Scientist: The target is peptide deformylase from Acetobacter syzygii: MTVQPIIFFPDQRLKQICAPVIEFDNALRTLTVDLLDTLRAAPGIGITAPHIGINQRVVLLDLPQSNMPEIYINPEITWLSDNKKQNEEGSISMPGISAPVERSVTIRFCYTDLYGKEHTEEADGLRSICLQHEIDQLNGIFWIQRLSALRRTRLLTRYKNI

The starting nanobody, numbered sequentially like the target, is: QVQLQESGGGLVQPGGSLRLSCAASGSISSFHKMGWYRQDPGKGRELVALITSRGSTYYAGSVKGRFTISRDNAKNTVYLEMSSLKPEDTAVYYCNAKKLFASMLLEQFWGQGTQVTVSS

Predicted complex (target, then binder):
């Protein structure tokens, strides 16, 4: 169980649609431990398997108000509220940069836990923002793609000058 | 801006013990994560031990069972109790604190470091 190297933008692996997890086995458990170790060493509150170069639909969140890390296997948003809000976002894969991104205030989503049990939940607040951000990553959508073309160009110029 | 001040480093013989302290200029309850990194000359900083605001801990494999991280919110201080020290533990030890900056991203704060030397 080790801290893994993080994949940094503009690595092409951040654009790939991740494969679903099929087997709920020791390899999956090892992946989640490696993701947690990596997340804890990094300046982030969320991580996905593609952030360490693994093409699997696994999300971990380590939110400030949670007692334990949250593990989401094959998560899928099933409903997005019409009520939306801008929030400052960043990524462990793009250090030193943040920008306001519009997200739905509330979502409904389904997922599988480590034991293969399926769940349906509603999320709001920071948890809703993080889930939308990380599920985008599983779908090959890096967070800056949610910015307007003009704002994305300006952000990329800032990033190059870091 | 938050300031972190390490203390407790020094020279110790193999098998010895040291206690590192990291005093914060503000409330440590506002930090999502605090911990200790160490660095050999010419290398990057490695996470040694971490404690979350909720009290969960992590240890690098090389120090597990020998080092203990703890926090005292009243004193705004994080401690690293190091025992059974080995020459391989010789490094500069840095206190680190991470605070929510943006969704998905924590801002980091670093101390100036304290030298630990394990030598006969």
């Amino acid at each position: 169980m080790t801290v893994q190297p993080i994949i940094f933008f503009p690595d092409q692996r951040l654009k790939q649609i991740c494969a679903p997890v099929i087997e709920f086995d020791n390899a999956l458990r090892t992946l989640t431990v490696d993701l947690l170790d990596t997340l804890r060493a990094a300046p982030g509150i969320g991580i996905t398997a593609p952030h360490i170069g693994i093409n699997q639909r696994v999300v971990l969140l380590d939110l400030p108000q949670s007692n334990m890390p949250e593990i989401y296997i094959n998560p899928e948003i099933t409903w997005l509220s019409d009520n939306k809000k801008q929030n400052e976002e960043g990524s462990i894969s793009m250090p030193g940069i943040s920008a306001p991104v519009e997200r739905s205030v509330t979502i409904r989503f389904c997922y599988t836990d480590l034991y293969g049990k399926e769940h349906t939940e509603e999320a709001d607040g920071l948890r809703s923002i993080c889930l939308q951000h990380e599920i985008d990553q599983l779908n090959g959508i890096f967070w800056i793609q949610r910015l307007s073309a003009l704002r994305r160009t300006r952000l990329l110029t800032r990033y190059k000058n870091i | 801006q938050v300031q972190l001040q390490e203390s407790g480093g020094g020279l110790v013989q193999p098998g010895g013990s040291l206690r590192l302290s990291c005093a914060a200029s503000g409330s440590i309850s506002s930090f999502h994560k605090m911990g200790w990194y160490r660095q050999d000359p010419g290398k990057g900083r490695e996470l040694v031990a971490l404690i979350t605001s909720r009290g969960s801990t992590y240890y690098a494999g090389s120090v597990k069972g020998r080092f203990t991280i703890s926090r005292d919110n009243a004193k705004n201080t994080v401690y690293l109790e190091m025992s059974s020290l080995k020459p391989e533990d010789t490094a500069v030890y840095y206190c680190n604190a991470k605070k929510l900056f943006a969704s998905m991203l924590l801002e980091q704060f670093w101390g100036q470091g304290t030298q630990v030397t394990v030598s006969s």

Colleague: All structures and outcomes here are computed predictions, with no binding measurements behind them.

Scientist: Where does a nanobody mutant with threonine in place of Ser53 and glycine in place of Leu100 land relative to the start?

Colleague: Below it, as predicted. Ser53 only grazes the target's Pro64, and threonine finds no lasting partner. Glycine gives up the hydrophobic contact between Leu100 and the target's Ile45. That is a plausible cost, but the two effects can't be separated.

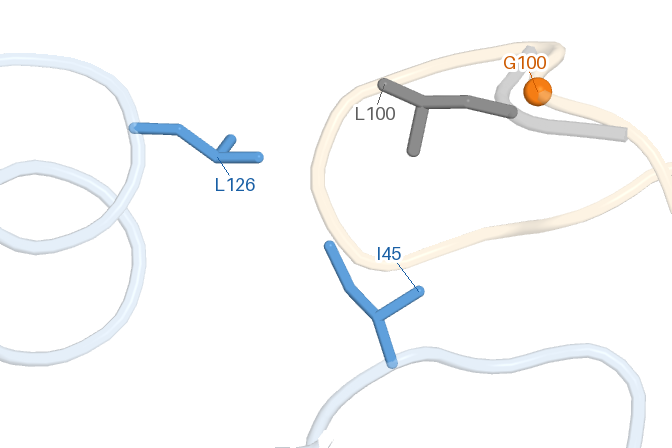
Glycine in place of Leu100 near the target's Ile45 and Leu126, with the old side chain gray, the new residue orange and target residues blue. Only one of the repeated predictions is pictured each time, with dashes for its possible hydrogen bonds; only those that persist from model to model count as bonds in the text.

Scientist: I can only afford mutants that improve binding. Does histidine in place of Tyr58, in CDR2, qualify?

Colleague: It doesn't; predicted binding is flat. Tyrosine rests against the target's Asp37. Histidine hydrogen-bonds to that aspartate and also reaches Leu36 and Arg40, without a net gain. The start remains the working design.

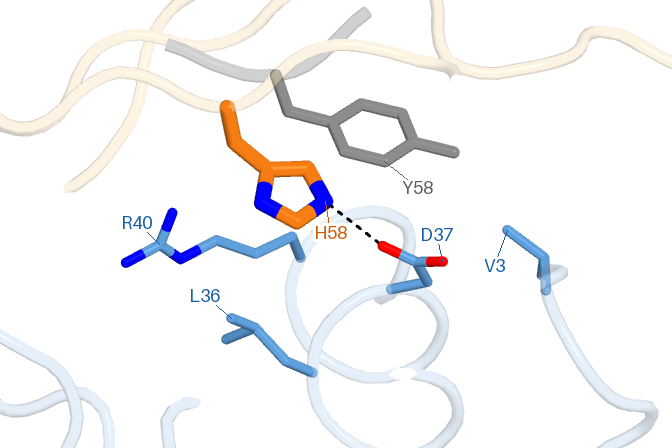
Histidine in place of Tyr58, with the target's Leu36, Asp37 and Arg40.

Scientist: Is lysine in place of Arg54 an upgrade?

Colleague: No, it's modelled as a sideways move. Arginine hydrogen-bonds to the target's Asn67 and Gln65 backbone, while lysine merely leans on Gln65. Those bonds apparently contribute little.

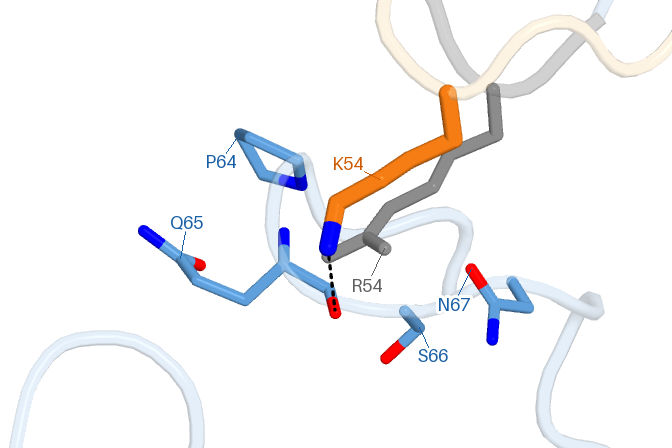
Lysine in place of Arg54, beside the target's Gln65 and Asn67.

Scientist: Where does histidine in place of Leu50 land?

Colleague: Far below the working design in the predictions. This CDR2 leucine lies against the target's Arg40, whereas histidine only brushes Asn67. The binder's Lys33 and Tyr37 also lose hydrogen bonds to the target backbone at Leu39, Gly44 and Ala41. A rigid, polar ring may unsettle this whole patch.

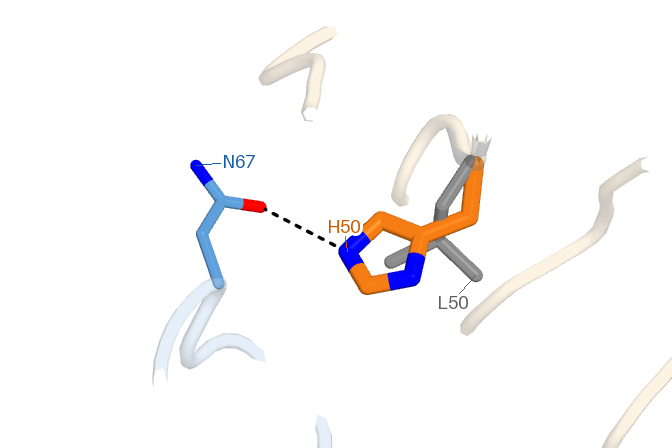
Histidine in place of Leu50 near the target's Asn67, with the old binder overlaid on the new pose.

Scientist: Do arginine in place of Lys98 and isoleucine in place of Leu105, both in CDR3, earn a place in my budget?

Colleague: They don't; predicted binding goes down. Lys98 touches the target's Ala42 and Pro43, while arginine hydrogen-bonds to the backbone of Arg40 and Ala42. Isoleucine keeps leucine's contacts with the target's Gly90 and Ser91. The binder's Lys33 again loses its backbone bonds, which may outweigh the new ones.

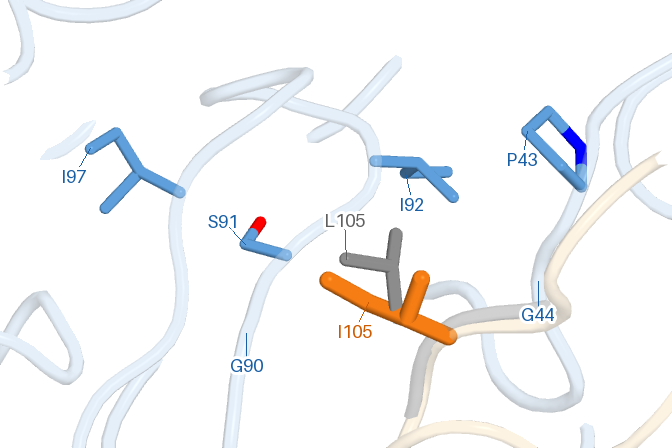
Isoleucine in place of Leu105, by the target's Gly90 and Ser91.

Scientist: Is methionine in place of Gln108 an upgrade?

Colleague: No, a predicted downgrade. Both side chains sit against the target's Pro43. The binder's Lys33 loses its bond to the target's Gly44, but its Met104 gains one to Ile45, so the contacts offer no clear explanation.

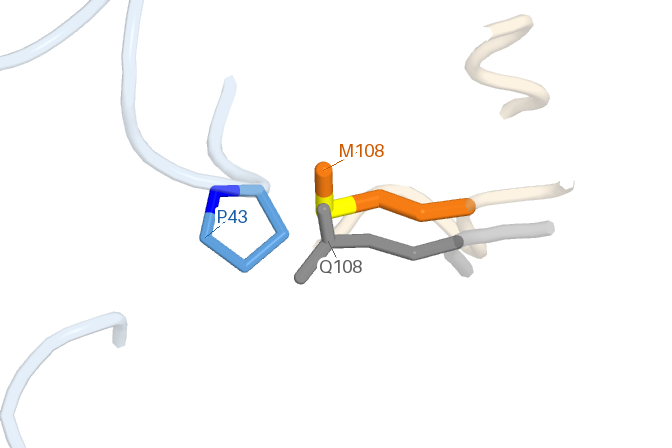
Methionine in place of Gln108, next to the target's Pro43.

Scientist: Where does phenylalanine in place of Ser103 land?

Colleague: On par, by prediction. Like serine, it touches the target's Glu89 and bonds backbone to backbone with Glu88 and Gly90. The ring also reaches Asn87, Leu126 and Ile129. However, the binder's His32 and Leu100 lose packing against the target's Asp62 and Ile45, perhaps cancelling the gain.

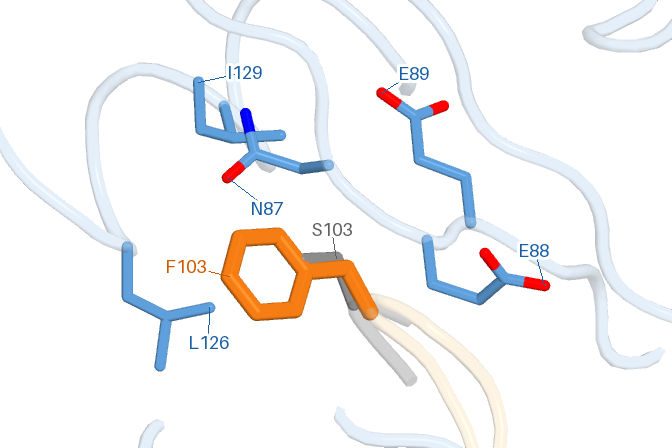
Phenylalanine in place of Ser103, among the target's Asn87, Glu89, Leu126 and Ile129.

Scientist: Is glutamate in place of both Leu50 and Ser103 worth paying for?

Colleague: It isn't; expected binding falls. Glu50 abandons the target's Arg40 and sits near the like-charged Asp62, with which the binder's His32 loses contact. Glu103 keeps the backbone bonds but puts charge against the target's acidic Glu88 and Glu89 and hydrophobic Leu126 and Ile129. Either mismatch could be responsible.

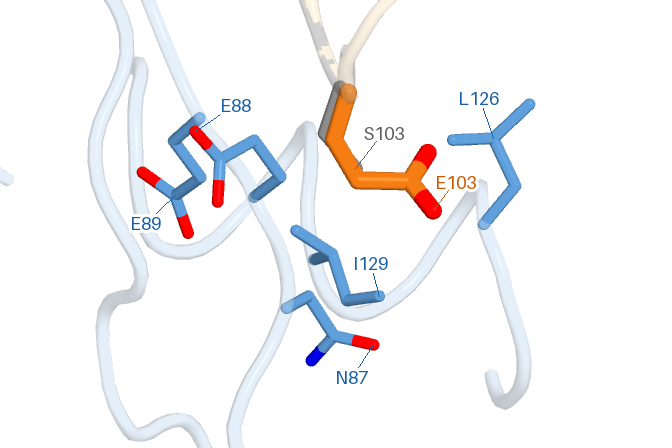
Glutamate in place of Ser103, with the target's Glu88, Glu89, Leu126 and Ile129.

Scientist: Is histidine in place of Tyr58, together with glutamine in place of Lys98, an upgrade?

Colleague: Yes, it's a predicted upgrade, and it becomes the working design. His58 again bonds to the target's Asp37 and touches Leu36 and Arg40. Gln98 keeps the target's Pro43 but lets go of Ala42. Since histidine alone was neutral, the gain seems to need glutamine, by itself or in combination. Shedding a positive charge beside this nonpolar loop may help.

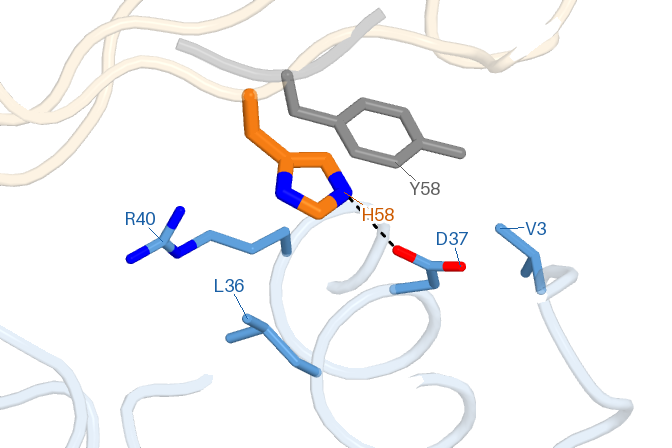
Histidine in place of Tyr58, facing the target's Leu36, Asp37 and Arg40.

Scientist: Where does a mutant with isoleucine in place of Leu105 and phenylalanine in place of Leu106 land?

Colleague: Far below the working design, as modelled. Position 105 still meets the target's Gly90. Phe106 retains leucine's contacts with the target's Pro43, Gly44 and Ile45 and adds Pro64, while the binder's His32 loses its bond to the target's Asp62. The ring may crowd this spot, though both mutants containing Ile105 fare worse, so either mutation could matter.

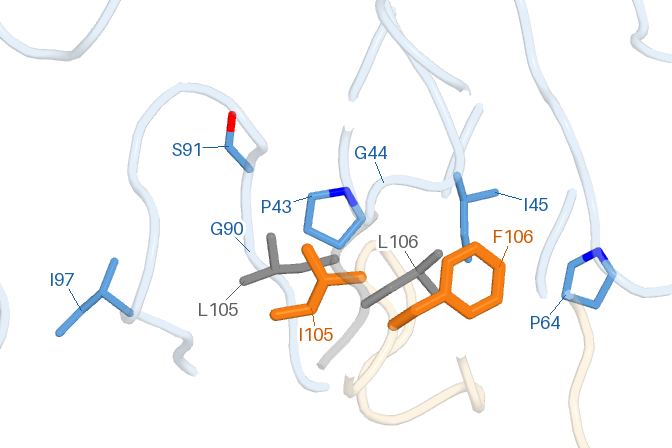
Isoleucine in place of Leu105 and phenylalanine in place of Leu106, near the target's Pro43, Ile45, Pro64 and Gly90.

Scientist: Does isoleucine in place of Met104 qualify for my budget?

Colleague: It doesn't; computed binding goes down. Methionine reaches the target's Gly46, Cys130, His133 and Glu134. Isoleucine gains a backbone bond to the target's Ile45 but loses Gly46 and Glu134. A long, flexible side chain probably fits better than a short, branched one.

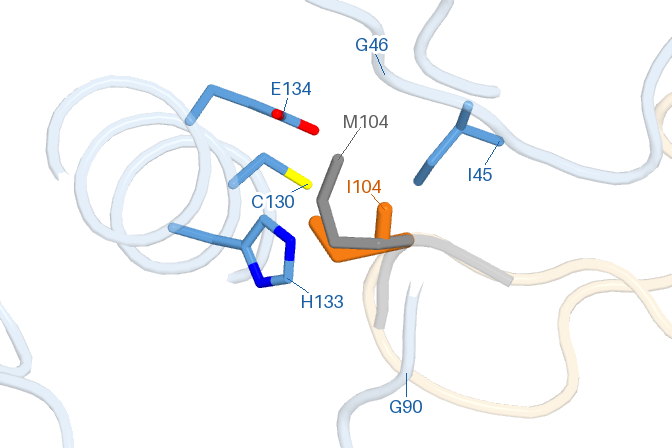
Isoleucine in place of Met104, with the target's Gly46, Cys130, His133 and Glu134.

Scientist: Are methionine in place of Leu50 and valine in place of Arg54 an upgrade?

Colleague: Yes, the prediction improves, and both join the working design. Met50 stays nonpolar but only skims the target's Arg40. Val54 trades arginine's bond to the target's Asn67 for contact with Gln65. The contacts don't explain the gain, and neither mutation can be credited alone.

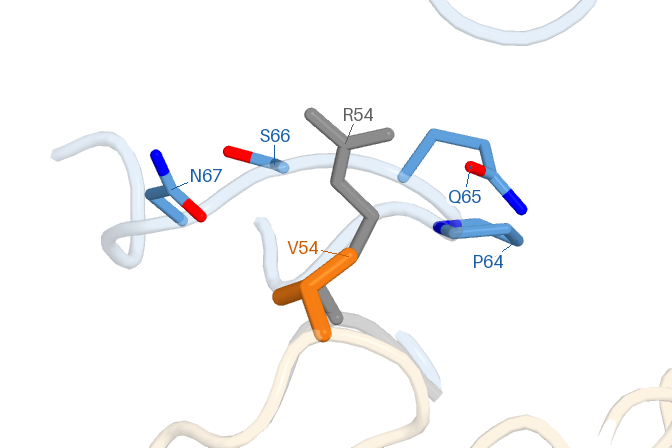
Valine in place of Arg54, beside the target's Gln65 and Asn67.

Scientist: Where does isoleucine in place of Ser103 land?

Colleague: Above the working design in the predictions, so it is carried forward. It keeps serine's backbone bonds and extends to the target's Asn87, Leu126 and Ile129. The binder's Phe101 also settles against the target's Gly96, Ile97 and Ser98. Isoleucine seems to cover a hydrophobic patch while letting the rest of CDR3 fit.

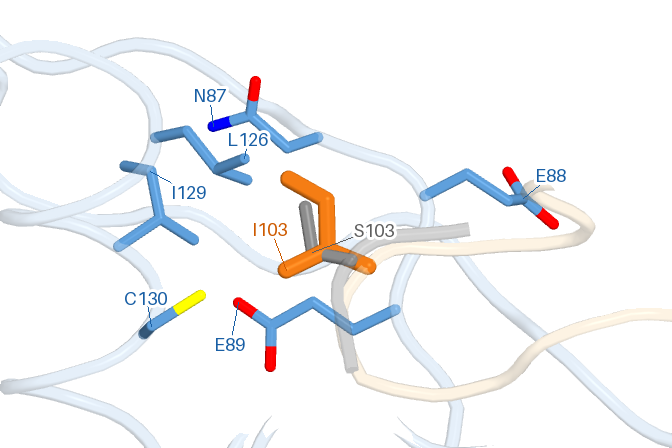
Isoleucine in place of Ser103, among the target's Asn87, Glu89, Leu126 and Ile129.

Scientist: Should I spend anything on asparagine in place of Ser53?

Colleague: No; predicted binding is flat. Serine now hydrogen-bonds to the target's Pro64 backbone, while asparagine makes no persistent contact. That bond appears dispensable, but the working design keeps serine.

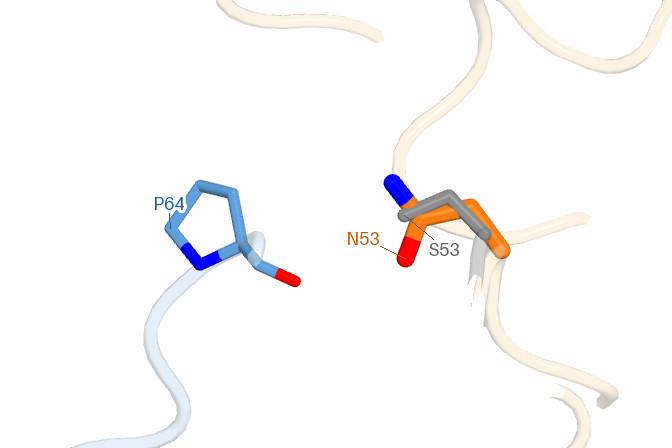
Asparagine in place of Ser53, near the target's Pro64.

Scientist: Are aspartate in place of Ser56 and arginine in place of His58 an upgrade?

Colleague: No, a large predicted downgrade. Asp56 swaps serine's bond to the target's Asn67 backbone for a salt bridge with Arg40. Arg58 replaces histidine's hydrogen bond to the target's Asp37 with a salt bridge, but also sits close to the positive Arg40. Repulsion, the lost bond or the cost of stripping water from charges may outweigh both bridges.

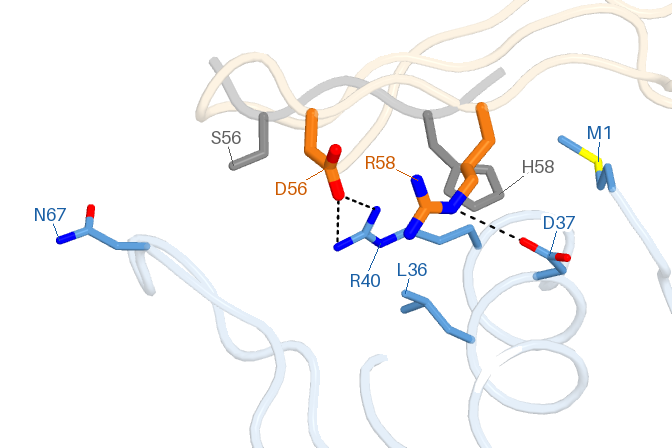
Aspartate in place of Ser56 and arginine in place of His58, with the target's Asp37, Arg40 and Asn67.

Scientist: Where does phenylalanine in place of Ile103 land?

Colleague: Below the working design, by prediction. It touches the same residues, but the binder's Phe101 loses the target's Gly96 and Ile97, and its Leu105 loses Ser91. As before, the ring seems to fit at its neighbors' expense.

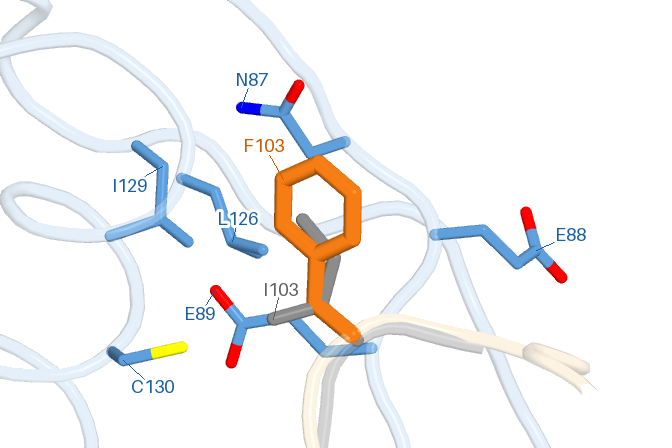
Phenylalanine in place of Ile103, among the target's Asn87, Glu89, Leu126 and Ile129.

Scientist: Which design is best overall?

Colleague: The one carrying Met50, Val54, His58, Gln98 and Ile103, predicted to be far better than the start, with a confidently modelled interface: QVQLQESGGGLVQPGGSLRLSCAASGSISSFHKMGWYRQDPGKGRELVAMITSVGSTHYAGSVKGRFTISRDNAKNTVYLEMSSLKPEDTAVYYCNAQKLFAIMLLEQFWGQGTQVTVSS

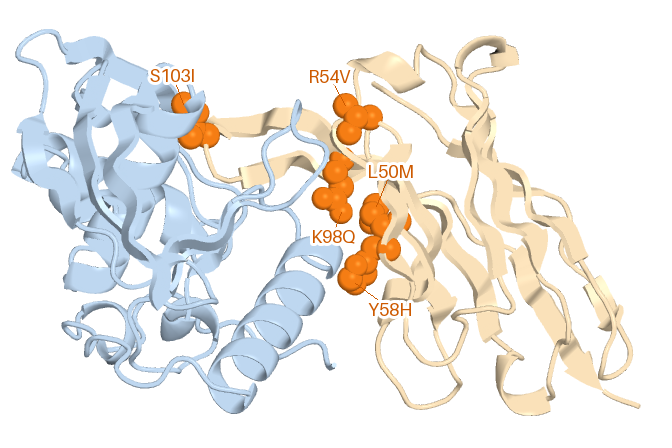
The final complex, with the target pale blue, the binder pale orange and side chains that differ from the start as orange spheres.

Scientist: So what does this target want from a binder?

Colleague: The predictions favor a CDR3 held by backbone bonds and well-fitted hydrophobic side chains. That means isoleucine at 103 against the target's Leu126 and Ile129, methionine at 104 reaching His133 and Glu134, leucines at 105 and 106, and Phe101 along the target's Gly96 to Ser98. They also favor glutamines at 98 and 108, beside the target's Pro43.

Elsewhere, they favor preserving the bonds from the binder's His32, Lys33 and Tyr37 to the target backbone, with a flexible nonpolar residue at 50 and histidine at 58 facing the target's Asp37. Positions 53 and 54 look more tolerant. They disfavor histidine at 50, branching at 104 and a ring in place of Ile103. Less certainly, since these came in pairs, they disfavor glycine at 100, a ring at 106 and added charges at 50, 56, 58 or 103, even where salt bridges form.